# Mutating a minibinder against a halobacterial enamine/imine deaminase

Target, enamine/imine deaminase from Halobacteria: MEPVTTDDAPSFTDLYSLPIGQGMIHGETLHAVQLAGDPETGEIVGDTMSEQTEQTLDNIEATLEAGGSSFDDVIKVTVYVTDLDSFDAFNDVYEQYVSEPYPVRCVVEVSNLAATAMVEVAVEAAV

Starting binder: GKYTEYPVLEEFFITPSGKEIEIEIYVEEVEEGDETKYDAKAEFYLYDENGEEVTDNEKAKGVLDFSYNEPLTEEKLQRALATTKKVVNRRFR

Predicted complex (target, then binder):
Amino acid sequence: MEPVTTDDAPSFTDLYSLPIGQGMIHGETLHAVQLAGDPETGEIVGDTMSEQTEQTLDNIEATLEAGGSSFDDVIKVTVYVTDLDSFDAFNDVYEQYVSEPYPVRCVVEVSNLAATAMVEVAVEAAV
Amino acid sequence: GKYTEYPVLEEFFITPSGKEIEIEIYVEEVEEGDETKYDAKAEFYLYDENGEEVTDNEKAKGVLDFSYNEPLTEEKLQRALATTKKVVNRRFR
């Protein structure tokens, strides 16, 4: 397994001593999970779904690029939100990051996410 | 609720790749049960080299929604604009 790191996304290991990696390559797949953390402080950026989605996807993109991948190589997207009523706001931002052929995707409402996060996104991408 | 007839913010700018974009922000107050939400809708449009809006391609425009639990301030409107610019600059890079 090969860890992927970048200064262009938050590192919760470096910032808070939490056991959380930024990205991991195993075989031909890069795995990345992000929320709307500021790359330098880790604090959640924005208080709307659109603001948090923009930061979350920028953090994912930075991790993908550090691993030699891109959104064009994303195969699967898993989305956790605290309120499905905000799904359209998420999707309007998300559609600016992906293009055909689209990754497979699921969106799930959860009771809570860390801190003030409204959204958390996990991706699997080809490398 | 009902969005304002005219945008409360409007900005034209050139992306790093040289694309001309207009962003218009409209606002509305929405009642949801016992709560009031304050929405900003940021619409964006691509313009061609003649200064005319590109209308024959649905990929040349879009909208982002920003929903707040508190009344909209100039700071919140500027953040919605900034977020929209980041998304647009990436989209049309």

Structures and outcomes alike are computed rather than measured, with each effect judged by comparing predicted interfaces.

## E to S at position 10 and S to D at position 67

Binder E10, on strand 1, has no consistent target contact, while S67, on strand 4, grazes target D47 and T48. What happens when they become serine and aspartate, respectively?

Result: Predicted binding is reduced, so the starting design remains the parent, the design to beat. The candidate's placement is uncertain. Repulsion between the new aspartate and target D47 is plausible, but neither mutation is tested alone.

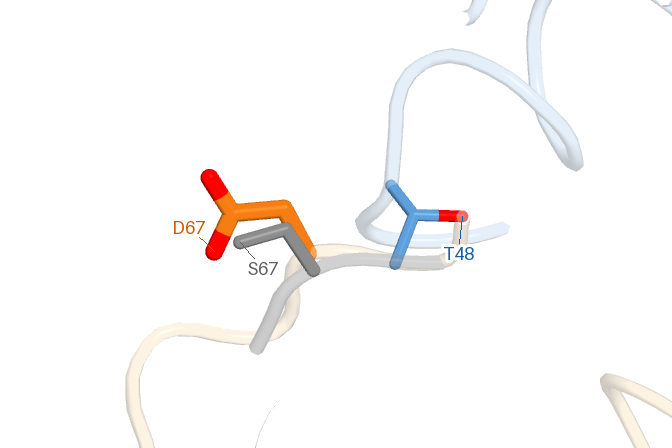
S to D at position 67 beside target T48, with the old side chain gray, the new one orange and the target blue. Here and below, any dashes link polar atoms that lie close in one sampled model; the text follows the consensus of the predictions, so the two can differ.

## K to L at position 76

Binder K76, on helix 1, only brushes target D47. Can leucine take its place?

Result: The modelled interface deteriorates sharply, and no reliable binding arrangement emerges. Lysine's positive charge may attract this acidic surface even without close contact.

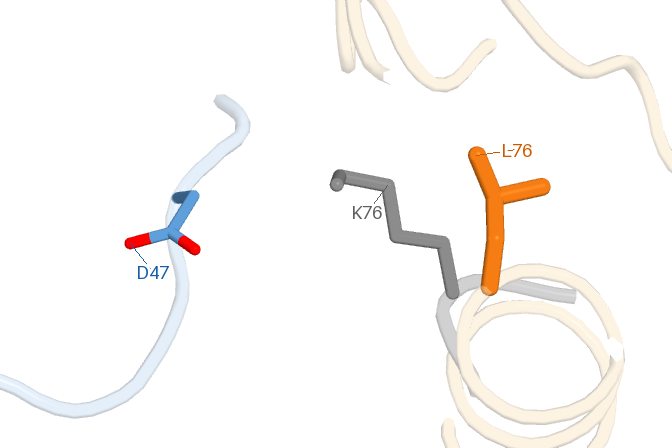
K to L at position 76, with target D47.

## T to R at position 83 and K to R at position 86

On the binder's helix, T83 rests against target E51 and E54, and binder K86 also meets E54. How does arginine fare at both positions?

Result: This candidate scores far below the parent and cannot be placed with confidence. The arginines may be too bulky despite their complementary charge, though their separate effects are unknown.

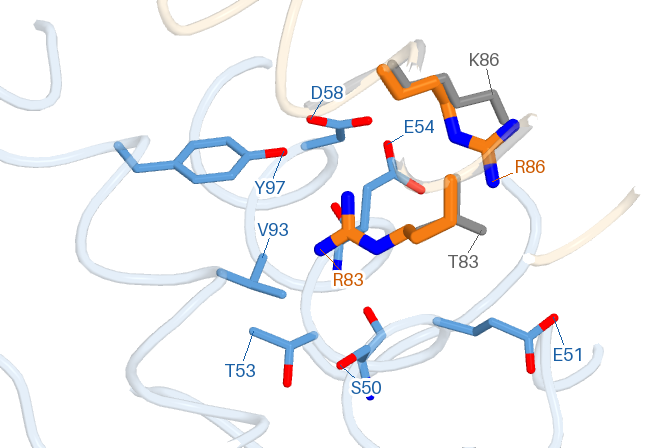
T to R at position 83 and K to R at position 86, overlaid on the parent's pose near target E51, E54 and D58.

## D to E at position 65

Binder D65, on strand 4, makes a backbone hydrogen bond to target S50 and lies near the like-charged target D92. Does a longer acidic side chain matter?

Result: Predicted binding is essentially unchanged, and the parent keeps aspartate. Glutamate avoids the close approach to D92 and retains the hydrogen bond, which probably depends little on the side chain.

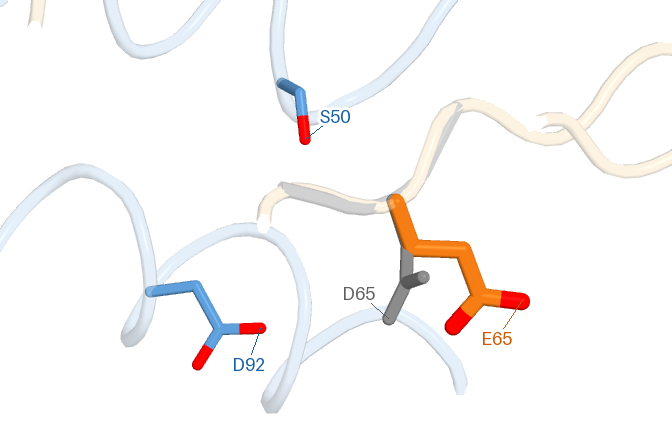
D to E at position 65, with target S50 and D92.

## F to N at position 66

The ring of binder F66, on strand 4, lies against target T48, S50 and E51. Would polar asparagine suit these polar neighbours?

Result: The candidate is expected to be a much weaker binder, with no dependable position on the target. Polar residues also offer carbon surfaces, which a broad ring probably covers better.

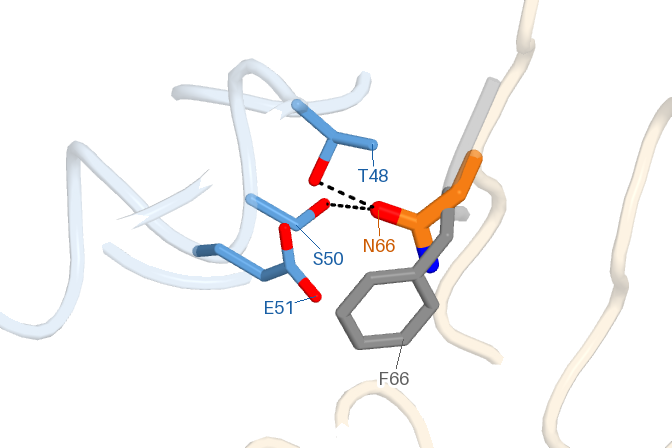
F to N at position 66, with target T48, S50 and E51.

## R to W at position 90

R90, on the binder's helix, contacts target E61 and Y97, forming a salt bridge to E61 and hydrogen bonds to the backbone of target Q96 and Y97. What does tryptophan do here?

Result: It scores about level with the parent and is not kept. W90 still touches E61 and Y97 but loses the polar bonds, suggesting that aromatic packing can compensate for them.

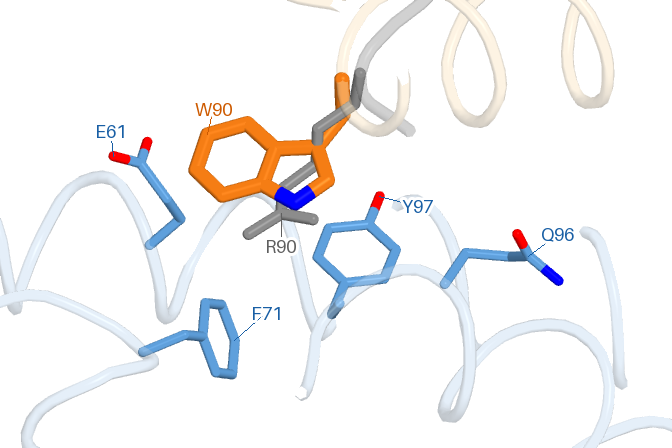
R to W at position 90, with target E61, F71, Q96 and Y97.

## R to F at position 90

Binder R90 still bonds to target E61, Q96 and Y97. What about phenylalanine, a smaller aromatic than tryptophan?

Result: The modelled interface improves, and this candidate becomes the parent. F90 nestles against target E61, F71 and Y97, while binder F44 gains contact with target Q96. The compact ring may fit this partly aromatic patch better than tryptophan does.

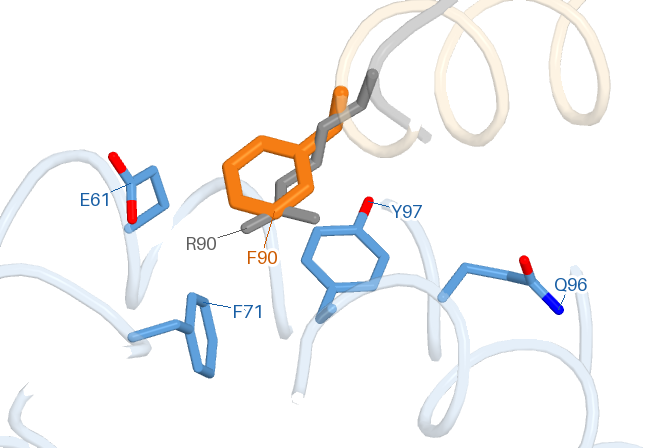
R to F at position 90, with target E61, F71, Q96 and Y97.

## F to T at position 66

In the new parent, binder F66 leans on target S50 and E51. Can small, branched threonine do that job?

Result: Predicted binding is greatly reduced, and the docking becomes uncertain. As with asparagine, losing the ring's packing surface is the likely cause.

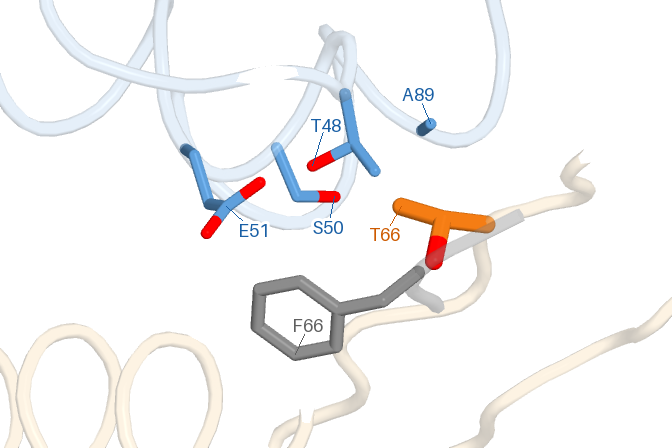
F to T at position 66, overlaid on the parent's pose near target T48, S50, E51 and A89.

## F to Y at position 44

Binder F44, on strand 3, now touches target Q96. What follows when tyrosine adds a hydroxyl to the ring?

Result: The mutation is expected to hurt badly, leaving no trustworthy model of the complex. The hydroxyl might lack room or a bonding partner, but the contacts do not settle this.

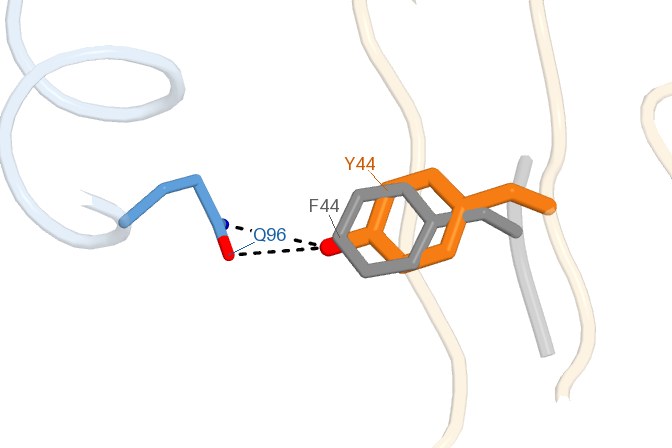
F to Y at position 44, with target Q96.

## K to Q at position 86

Binder K86 lies against target E54 without forming a salt bridge. Is neutral glutamine an equivalent?

Result: Glutamine scores far below the parent, and its contacts cannot be assigned reliably. The lost positive charge may matter near target E54 and D58.

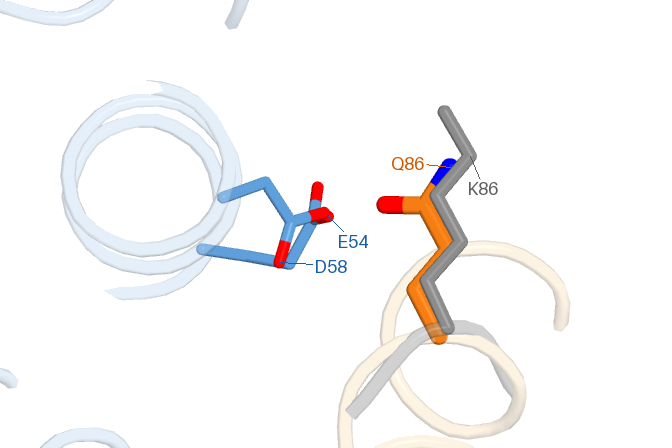
K to Q at position 86, overlaid on the parent's pose near target E54 and D58.

## R to K at position 91

R91, on the binder's helix, rests against target Q96. Does lysine, with the same charge, behave differently?

Result: Predicted binding is improved, and K91 is carried forward. It keeps the contact and makes a hydrogen bond to Q96, which arginine makes in the starting design but not alongside F90. The slimmer tip may reach Q96 more easily in this setting.

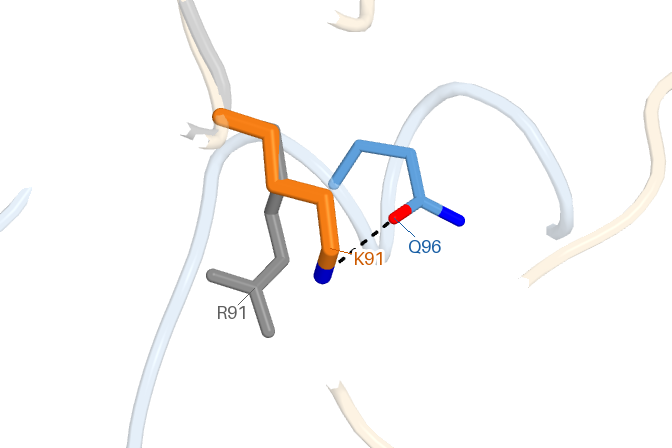
R to K at position 91, with target Q96.

## F to V at position 44 and F to Q at position 66

Binder F44 meets target Q96, and binder F66 meets target S50 and E51. What if valine and glutamine, respectively, replace these rings?

Result: The modelled interface deteriorates severely, with no settled binding geometry. The other mutations at position 66 suggest that losing that ring could suffice, but valine's share is unknown.

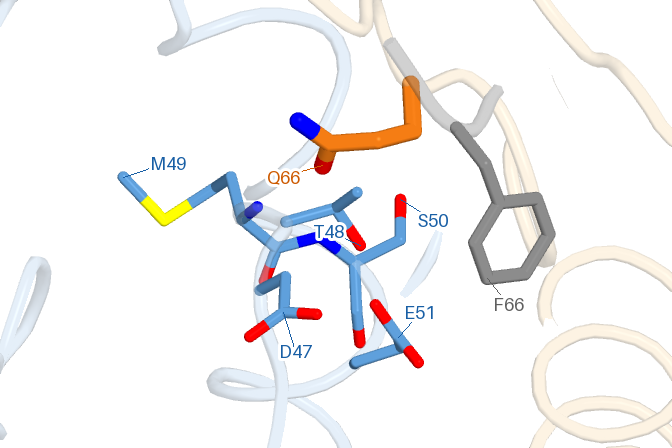
F to Q at position 66, overlaid on the parent's pose near target T48, S50 and E51.

## V to Q at position 87

V87, on the binder's helix, sits among target E54, Q96 and Y97. How does a longer side chain capable of hydrogen bonding fare?

Result: A far weaker binder is expected, and its placement is unresolved. Glutamine may be too long or too polar for the space valine fills.

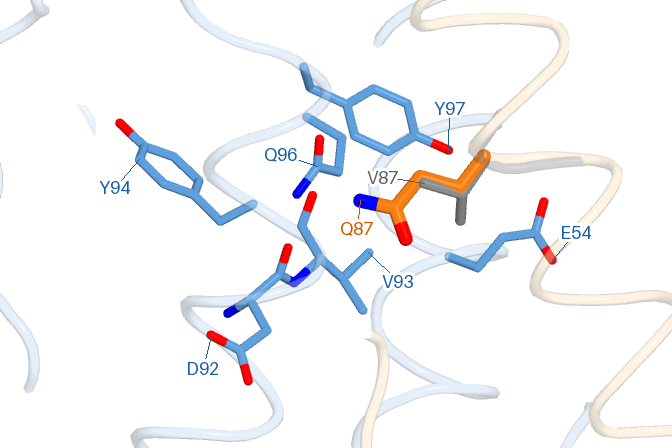
V to Q at position 87, overlaid on the parent's pose near target E54, V93, Q96 and Y97.

## S to T at position 67 and Y to F at position 68

On the binder's strand 4, S67 skims target T48 and Y68 presses against it. What comes of adding a methyl to the first and removing the hydroxyl from the second?

Result: Together the mutations are expected to help, and both enter the parent. T67 lightly touches target D47 and T48, binder F68 stays against T48, and binder R79 gains packing with target E51. A subtle repositioning may be responsible, though neither mutation can be credited alone.

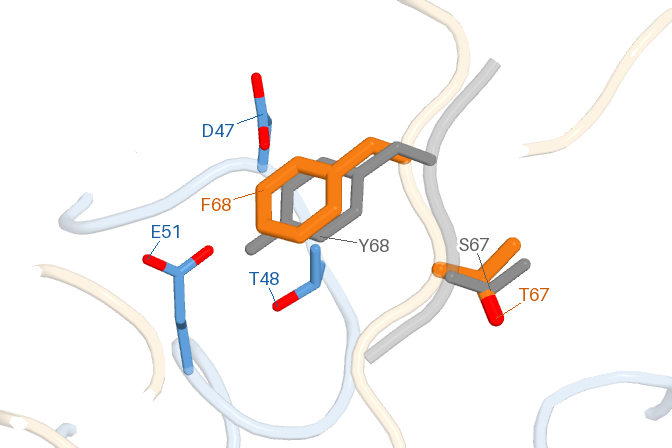
S to T at position 67 and Y to F at position 68, with target D47, T48 and E51.

## V to M at position 87

Binder V87 still contacts target E54, Q96 and Y97. Does methionine, long like glutamine but nonpolar, fit here?

Result: Predicted binding is sharply reduced, and no convincing docking is found. This suggests that length or shape matters, beyond polarity alone.

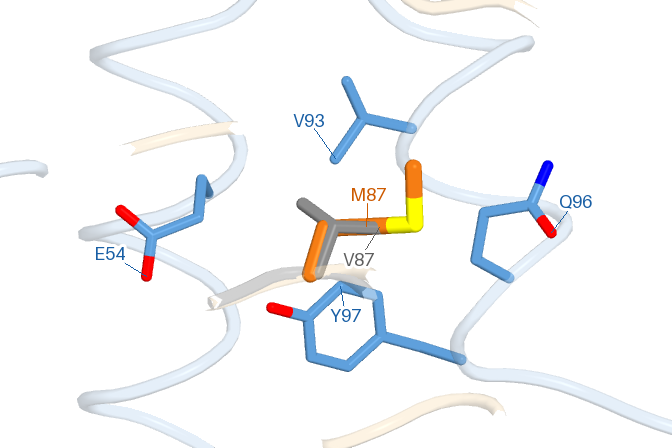
V to M at position 87, overlaid on the parent's pose near target E54, V93, Q96 and Y97.

## V to I at position 87

Isoleucine keeps the branching of binder V87 and adds one carbon. How does it do in valine's place against target E54, Q96 and Y97?

Result: It scores below the parent, so valine stays. I87 keeps E54 and Q96 but trades Y97 for target V93, and binder R79 loses its packing with target E51. Even this little extra bulk may shift the helix.

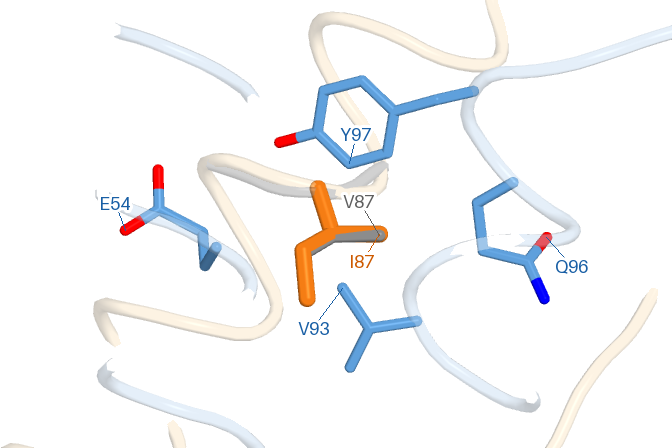
V to I at position 87, with target E54, V93, Q96 and Y97.

## What this target wants from a binder

The best design carries T67, F68, F90 and K91 and scores far above the start.

Its sequence: GKYTEYPVLEEFFITPSGKEIEIEIYVEEVEEGDETKYDAKAEFYLYDENGEEVTDNEKAKGVLDFTFNEPLTEEKLQRALATTKKVVNFKFR

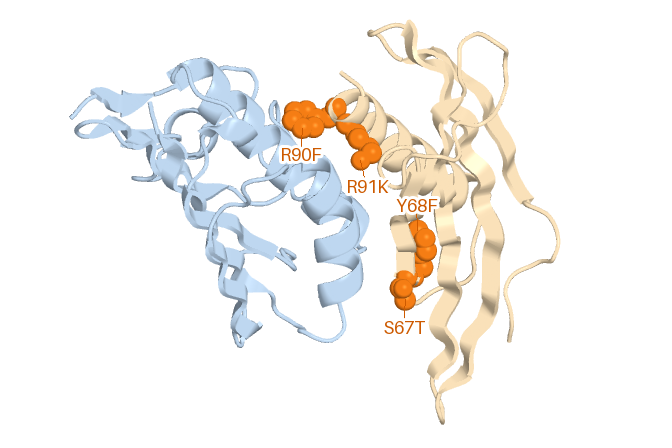
The final complex, with the target pale blue, the binder pale orange and side chains that differ from the start as orange spheres.

The confidently modelled interface rests mainly on the binder's strand 4 and helix 1. Along the strand, binder L64 covers target D92 and V93, and either acidic residue at position 65 supports the backbone bond to target S50. The predictions favor phenylalanine at binder position 66, the T67 and F68 pair beside target T48, and phenylalanine at position 44 on strand 3.

On the binder's helix, they favor compact T83 and V87 against target E54, phenylalanine at position 90 against target E61 and Y97, and lysine at position 91 bonding to target Q96. Keeping binder K76 and K86 also appears to suit this acidic surface. Binder R79 forms salt bridges with target D47 and E51, although no mutation tests it.

The predictions disfavor neutralizing binder K76 or K86, enlarging V87, swapping F66 for a polar residue, adding a hydroxyl to F44, or placing arginine at both 83 and 86. Aspartate at position 67 is also suspect, though it is never tested alone.